Q: What surface of the target does this nanobody cover?

A: It covers a largely acidic patch of helices, loops and strands on an ASCH domain-containing protein from Microterricola. Every structure and outcome here is predicted, with no binding measurements behind it.

Q: Here is the target: MSFPTVDGLRTMELGHPGSSRTFLNDCVLNGTKRATAGLLSEYVDEGEPWEHVGERMVLVDDDTQPLGTIEITRVEETTFAEVTWEFAAAEGEGYADLAEWRSTHVEFWARSGDTVTDDTPVLCIYFDLISRGGVLHPAG

And the starting nanobody: EVQLVESGGGLVQAGGSLGLSCSASGLSSRFNILGWYRQAPGKQREFVARISRIRRTKYADTVKGRFTISRDNAKNTVYLQMNSLKPEDTAVYYCSSRGRWSGPYWGQGTLVTVSS

Predicted starting complex, target first:
């Protein structure tokens, strides 16, 4: 009811349109990107439920064409200060260490109008690619 | 193709008001968070206001109380009403649209000039 959907499944739309999105999508499709993070305040502001374990989502390109289906494997509420290296590495975006992950995200969220602090709630979401191409619907 | 087209910019005296609008096309499945940013000469683009699909809003402290963001979901249009304008509000104003893990699509911008 709130995020865009493809065939009734919520979509995963990563990064900036263009080459950045293509790169991140390729990381999901090749298995190196298995996580993403969001601010809990945005879920509240959008009126969206958290992702949940077992939920399937459609990875999409700039034209909302399905590239694959992912399945959520782990959902963790934490604070910005307590995000782990395990998570930062699972994002598959080539961070050298946790300090780089933190500085990148402070800057990213500040440009979106959000000031993050050590106590800011963050939702850390892990997933696996379960099919390439069109939408793989749950068994019914 | 995603397109965001701003309108309503112009020259206005300090203390005056101006309304901006932004029409979106090619975006029906991608509109969750609409917003306005601005960039003054020689400065980085800065956040002004945003509005979710369910009309929850956030404002930069520098504009709170003077600017009002609103949206018409049927028309895929976002508005920025700017009151009590100051010379420091002079900037190119950019409409934006994004999802949760997504960077924004940007419009081409509309110039607002506030004279003393």
């Amino acid at each position: 009811m709130s995020f865009p959907t493809v065939d009734g499944l919520r979509t995963m739309e990563l990064g900036h349109p263009g080459s950045s999105r293509t790169f991140l999508n390729d990381c999901v499709l090749n298995g190196t990107k298995r996580a993403t993070a969001g601010l809990l305040s945005e879920y509240v502001d959008e009126g969206e439920p958290w992702e949940h374990v077992g939920e399937r989502m459609v990875l999409v390109d700039d034209d909302t064409q399905p590239l694959g289906t992912i399945e959520i494997t782990r959902v963790e509420e934490t604070t910005f200060a307590e995000v782990t290296w395990e998570f930062a590495a699972a994002e598959g975006e080539g961070y050298a260490d946790l300090a780089e992950w933190r500085s990148t995200h402070v800057e990213f969220w500040a440009r979106s109008g959000d000031t993050v602090t050590d106590d800011t709630p963050v939702l850390c979401i892990y997933f696996d690619l379960i099919s390439r191409g069109g939408v793989l619907h749950p068994a019914g | 193709e995603v397109q965001l087209v701003e309108s309503g910019g112009g020259l206005v005296q300090a203390g005056g008001s101006l309304g901006l609008s932004c029409s979106a096309s090619g975006l029906s499945s991608r509109f969750n968070i609409l917003g306005w940013y601005r960039q003054a000469p020689g400065k980085q683009r800065e956040f002004v206001a945003r509005i979710s699909r369910i009309r929850r809003t956030k404002y930069a402290d520098t504009v709170k109380g003077r600017f009002t963001i609103s949206r018409d979901n049927a028309k895929n249009t976002v508005y920025l009403q700017m009151n009590s304008l100051k010379p420091e509000d002079t900037a190119v104003y950019y409409c934006s649209s994004r999802g949760r893990w997504s960077g924004p699509y940007w419009g081409q911008g509309t110039l607002v000039t506030v004279s003393s």

How are edits compared?

A: Each round edits the reference, the best design so far, and is judged against it. Numbering is sequential along each chain, not by an antibody scheme.

Q: Would editing the binder's Ile54 to Thr and Arg98 to Gly make binding weaker or stronger?

A: Weaker, the prediction says. Ile54 in CDR2 rests against target Asp45 and Glu46, while Arg98 in CDR3 pairs with target Glu42. The variant has no reliable placement, and neither edit can be blamed alone.

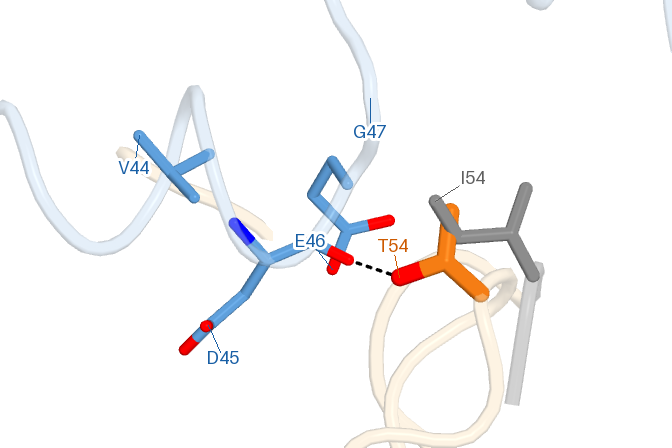
Ile54 to Thr near target Asp45 and Glu46, with the old side chain gray, the new one orange and target residues blue. Dashes in these pictures mark polar contacts in a single prediction; the text counts only contacts that most of the models share.

Q: Should I expect Ser52 to Asn with Lys58 to Arg, both in CDR2, to change binding?

A: Expect a change for the worse. Ser52 hydrogen-bonds to the target's Asp45 backbone, whereas Asn only grazes Glu46. Position 58 trades bonds to target Gly113 and Asp114 for a salt bridge with Asp45. Either loss could matter.

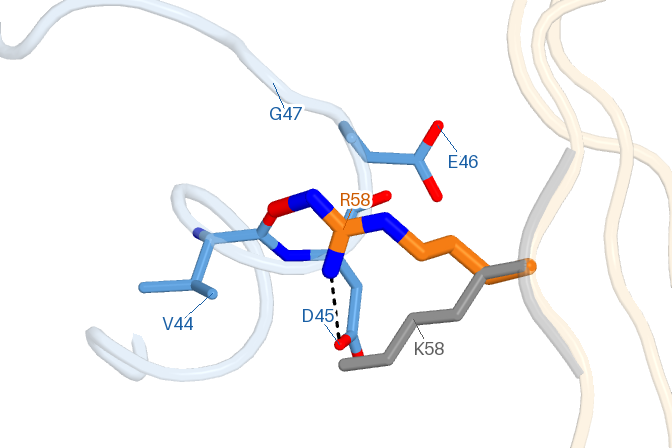
Lys58 to Arg near target Asp45 and Glu46, with the old binder laid onto the new pose.

Q: Say we edit Trp101 to Phe in CDR3. Gain, loss or no real change?

A: No real change is predicted. Both rings contact target Met12 and Thr36, and the backbone bond to Gly15 survives. Phe exchanges target Glu51 and Met57 for Ala37, Gly38 and Ile125, so a smaller aromatic seems adequate. The reference keeps Trp.

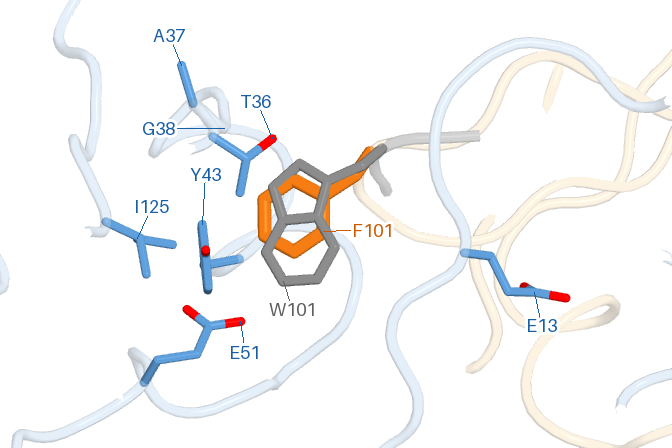
Trp101 to Phe among target Thr36, Ala37, Gly38 and Ile125.

Q: Does the Ser29 to Pro variant bind less well than the reference?

A: No, about as well in the model. This CDR1 residue goes from brushing target Pro4 and Thr64 to resting on Pro4, apparently too small a difference to matter. Ser stays.

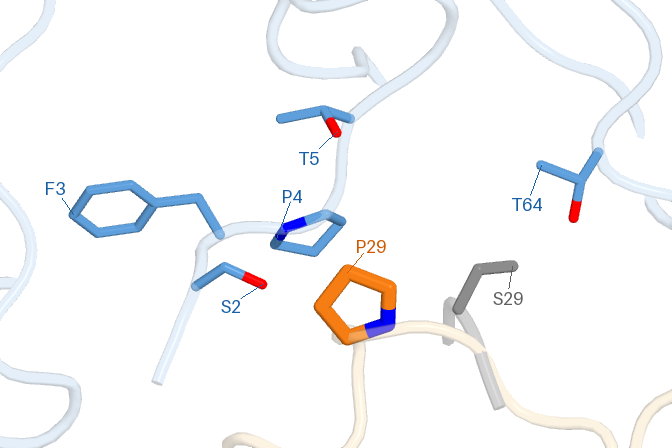
Ser29 to Pro near target Pro4 and Thr64.

Q: Would Arg56 to Lys with Trp101 to Ile bind weaker or stronger?

A: Far weaker, by prediction, with no dependable pose. Arg56 in CDR2 normally lies against target Asp45, and Lys keeps its charge. Ile lacks the flat ring that Trp and Phe share, making it the likelier cause, though this round cannot separate the edits.

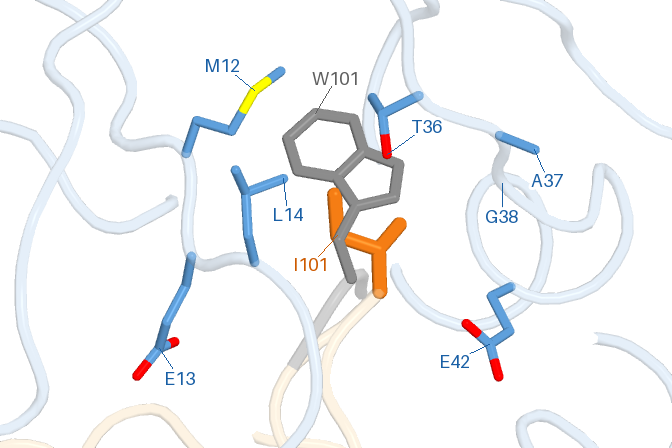
Trp101 to Ile near target Met12, Leu14 and Thr36.

Q: Should Arg53 to Glu, in CDR2, leave binding intact or change it?

A: It changes predicted binding for the worse. Arg53 touches target Met1, and the variant's contacts are uncertain. A negative charge plausibly suits this acidic surface poorly.

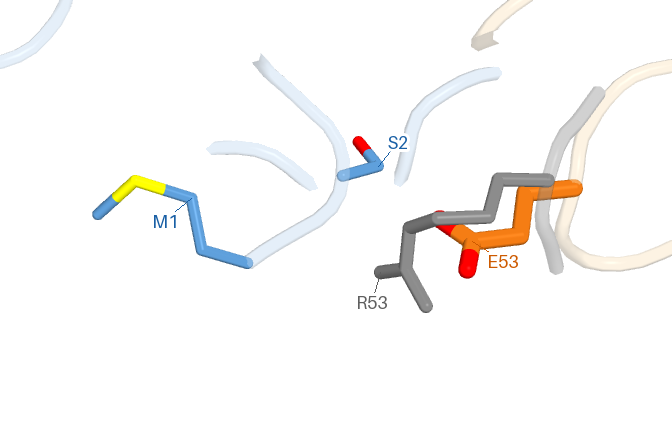
Arg53 to Glu near target Met1 and Ser2.

Q: Suppose we edit Ile54 to Asp. Gain or loss?

A: A predicted loss. Ile sits against target Asp45 and Glu46, while Asp scarcely reaches them. The edit removes nonpolar surface and puts a carboxylate beside two others, which probably repel it.

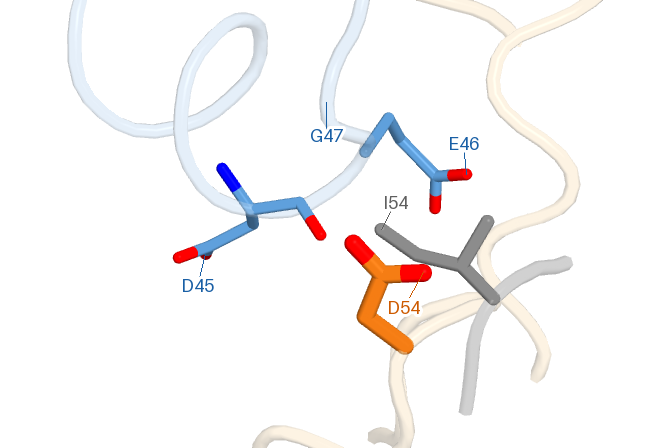
Ile54 to Asp beside target Asp45, Glu46 and Gly47.

Q: Does the Arg100 to Tyr variant bind less well?

A: Yes, much less well in the model. Arg100 in CDR3 lies against target Phe3 and Tyr43 and forms a salt bridge with Glu51. The variant cannot be placed with confidence, but a neutral ring cannot supply that charge pairing.

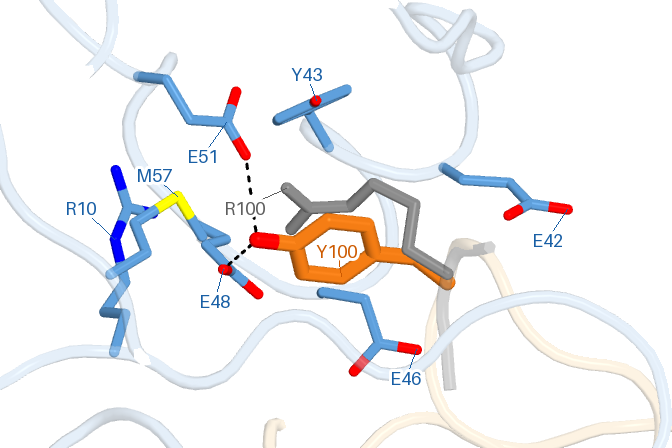
Arg100 to Tyr among target Tyr43, Glu46, Glu48 and Glu51.

Q: Would Ile33 to Thr with Pro104 to Phe bind weaker or stronger?

A: Stronger, as computed, and this becomes the reference. In CDR1, Thr33 turns simple packing against target Glu46 into hydrogen bonding. In CDR3, Pro104 only skims target His16 and Pro17, whereas Phe makes a backbone hydrogen bond to His16 and leans on Ser112. The new hydroxyl, freed backbone amide and added ring could all help, but their shares are unknown.

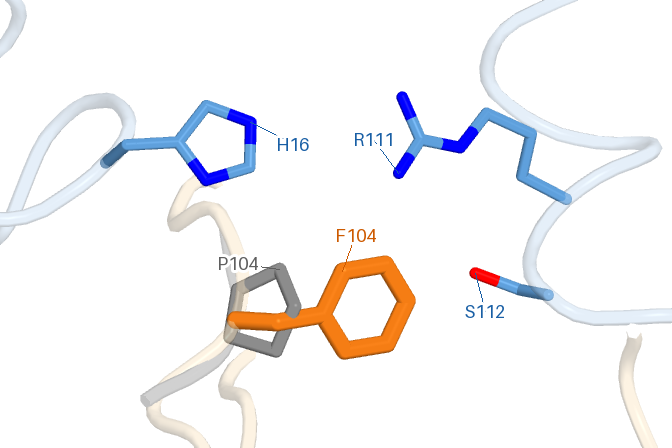
Pro104 to Phe near target His16, Arg111 and Ser112.

Q: Should I expect Arg55 to Gly, in CDR2, to change binding?

A: Expect a change for the better, and the edit is carried forward. Neither residue holds a steady target contact, so local contacts don't explain it. Elsewhere, binder Leu27 and Asn32 gain contact with target Phe3, while Thr33 loses its backbone bond to target Glu46. Glycine may let the loop settle differently.

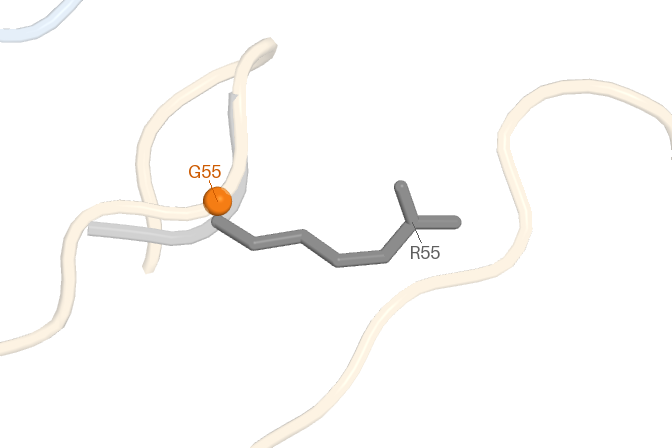
Arg55 to Gly, with no target residue close enough to draw.

Q: Say we edit Arg30 to Ile in CDR1. Gain, loss or neither?

A: A large predicted loss. In this reference, Arg30 forms a salt bridge with target Glu48, which Ile gives up for contact with Pro4. Binder Asn32 and Arg53 also lose bonds to target Glu46. Nonpolar contact seems a poor substitute for that polar network.

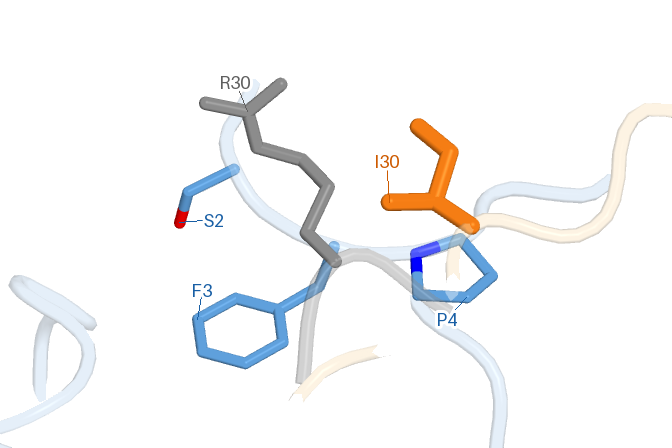
Arg30 to Ile near target Ser2, Phe3 and Pro4, with the old binder laid onto the new pose.

Q: Does the Trp101 to Val variant bind less well?

A: Yes, far less well by prediction, and its pose is unresolved. Trp spans target Met12, Leu14, Thr36, Glu51 and Met57. Taken with Phe and Ile, this suggests the pocket needs a broad ring that small branched side chains cannot imitate.

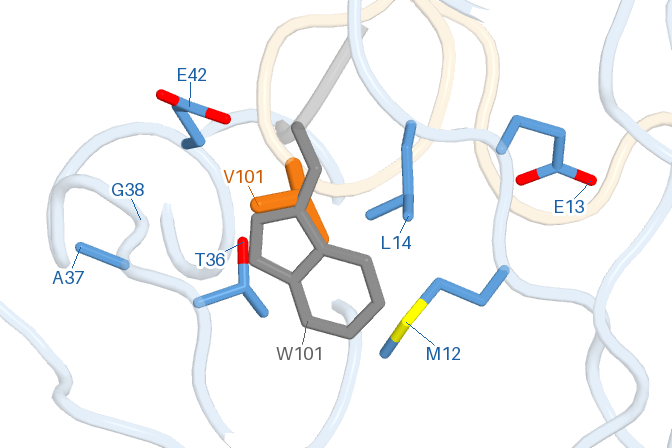
Trp101 to Val near target Met12, Leu14 and Thr36.

Q: Would Gly99 to Arg, in CDR3, bind weaker or stronger?

A: Stronger in the model, giving a new reference. Gly hardly meets target Glu42, while Arg reaches Pro4 and pairs with Glu48, a charge match that plausibly helps. CDR1 contacts shift too: binder Arg30 releases target Glu48, and binder Phe31 settles on target Ser2, Phe3 and Pro4.

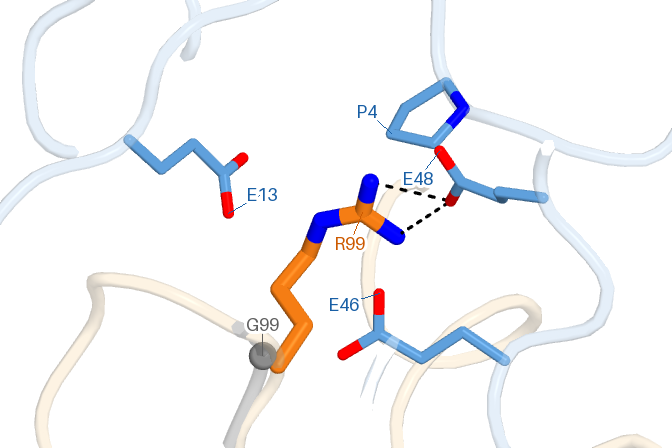
Gly99 to Arg near target Pro4 and Glu48.

Q: Should Arg98 to Gly on its own leave binding intact?

A: No, predicted binding becomes much worse. Arg98 pairs with target Glu42 and lies against Phe108, and Gly holds neither. Both charge and reach seem useful, so this edit may also have contributed to the first round's loss.

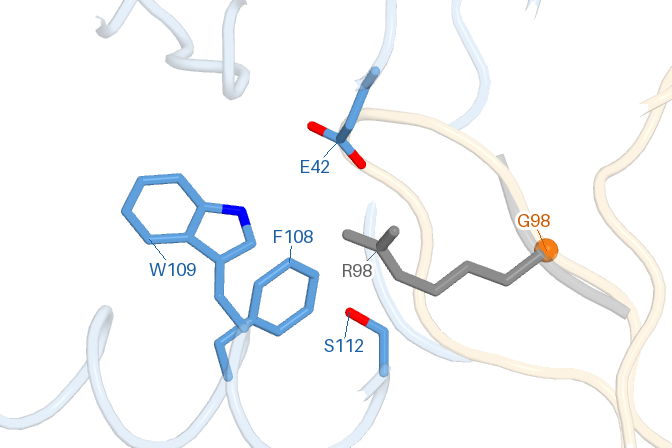
Arg98 to Gly near target Glu42, Phe108 and Ser112.

Q: Suppose we combine Ile54 to Met and Lys58 to Leu. Gain or loss?

A: No real change is computed, so neither is kept. Position 54 swaps packing on target Asp45 for a backbone bond to it, and reaches Met1 and Gly47. Leu58 touches target Gly113 just as Lys does. Lys58 has no salt bridge in this reference, which may make its charge dispensable.

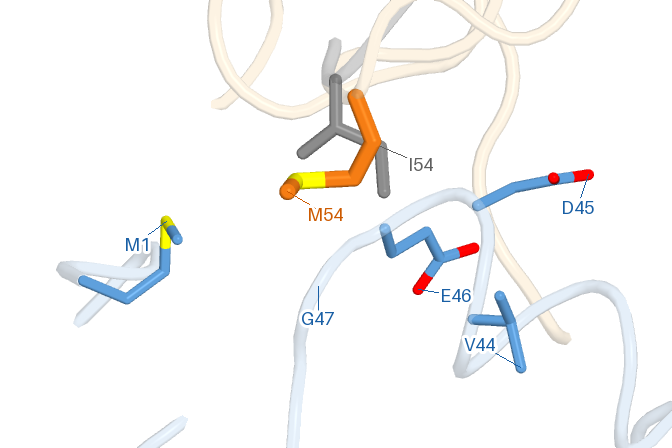
Ile54 to Met near target Met1, Asp45 and Gly47.

Q: Does the Arg56 to Val variant bind less well?

A: No, about as well by prediction, and the reference stands. Val loses contact with target Val44 and the salt bridge with Asp45, yet still rests on Asp45. That bridge may add little because binder Arg50 already pairs with the same carboxylate.

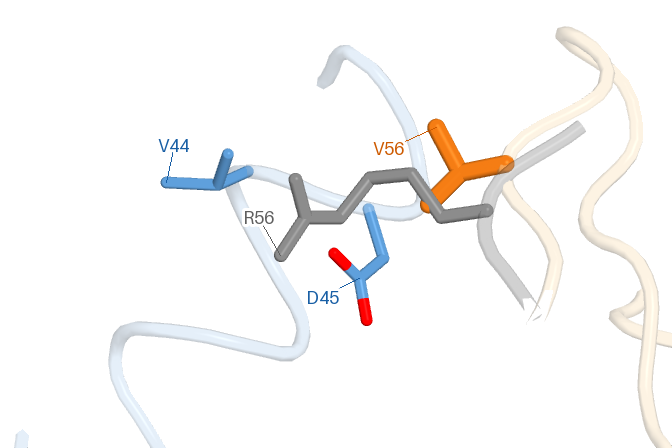
Arg56 to Val beside target Val44 and Asp45.

Q: Would Arg50 to Gly, in CDR2, bind weaker or stronger?

A: Weaker, as modelled. Arg50 bridges target Asp45 and Asp114 and hydrogen-bonds to the Ser112 backbone. Gly does none of this, and binder Ser52 also loses its bond to target Asp45. The arginine appears to link two parts of the site.

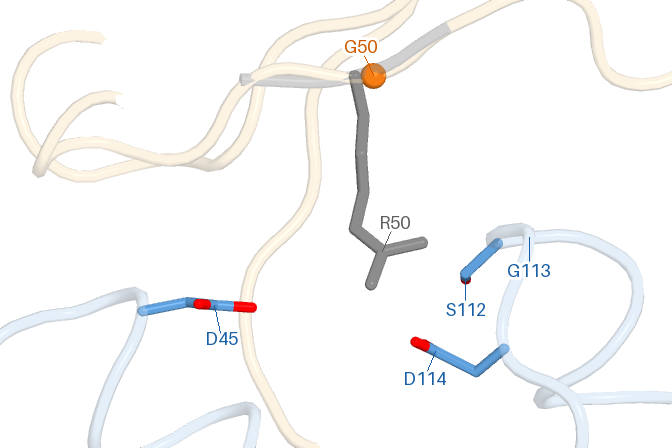
Arg50 to Gly near target Asp45, Ser112 and Asp114.

Q: Should I expect Arg100 to Gln to change binding?

A: Expect it to be far worse. Arg100 now forms salt bridges with target Glu46, Glu48 and Glu51, whereas Gln only hydrogen-bonds to Glu42. Binder Phe31 also lets go of the target's N-terminus. With both Tyr and Gln faring so poorly, positive charge looks important here.

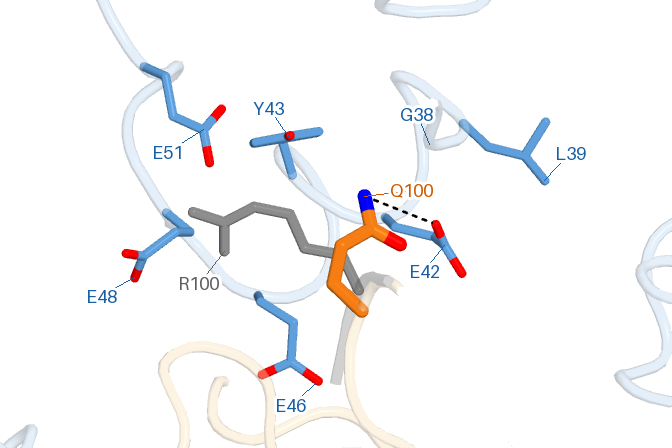
Arg100 to Gln among target Glu42, Glu46, Glu48 and Glu51.

Q: Which design comes out best overall?

A: The one carrying Ile33 to Thr, Arg55 to Gly, Gly99 to Arg and Pro104 to Phe. It is predicted to bind far better than the start, with a confidently modelled interface.

Its sequence is: EVQLVESGGGLVQAGGSLGLSCSASGLSSRFNTLGWYRQAPGKQREFVARISRIGRTKYADTVKGRFTISRDNAKNTVYLQMNSLKPEDTAVYYCSSRRRWSGFYWGQGTLVTVSS

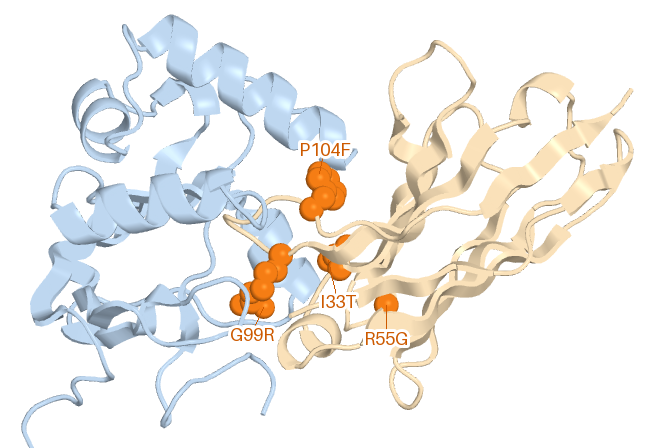
The final complex, with the target pale blue, the binder pale orange and side chains that differ from the start as orange spheres.

Q: What does this target want from a binder?

A: The predictions favor well-placed arginines: binder Arg98, Arg99 and Arg100 against target Glu42, Glu46, Glu48 and Glu51, and binder Arg50 between target Asp45 and Asp114. They also favor an aromatic at binder position 101, against target Met12 and Thr36, and binder Thr33 and Phe104 as a pair.

Not every positive charge on the binder helps, since Gly is preferred at 55, Val is tolerated at 56, and so is Leu58 alongside Met54. The predictions argue against acidic residues at 53 or 54, small branched ones at 101, and Asn52 with Arg58. They also disfavor removing the arginines at 50, 98 or 100, or the one at 30 while it holds target Glu48.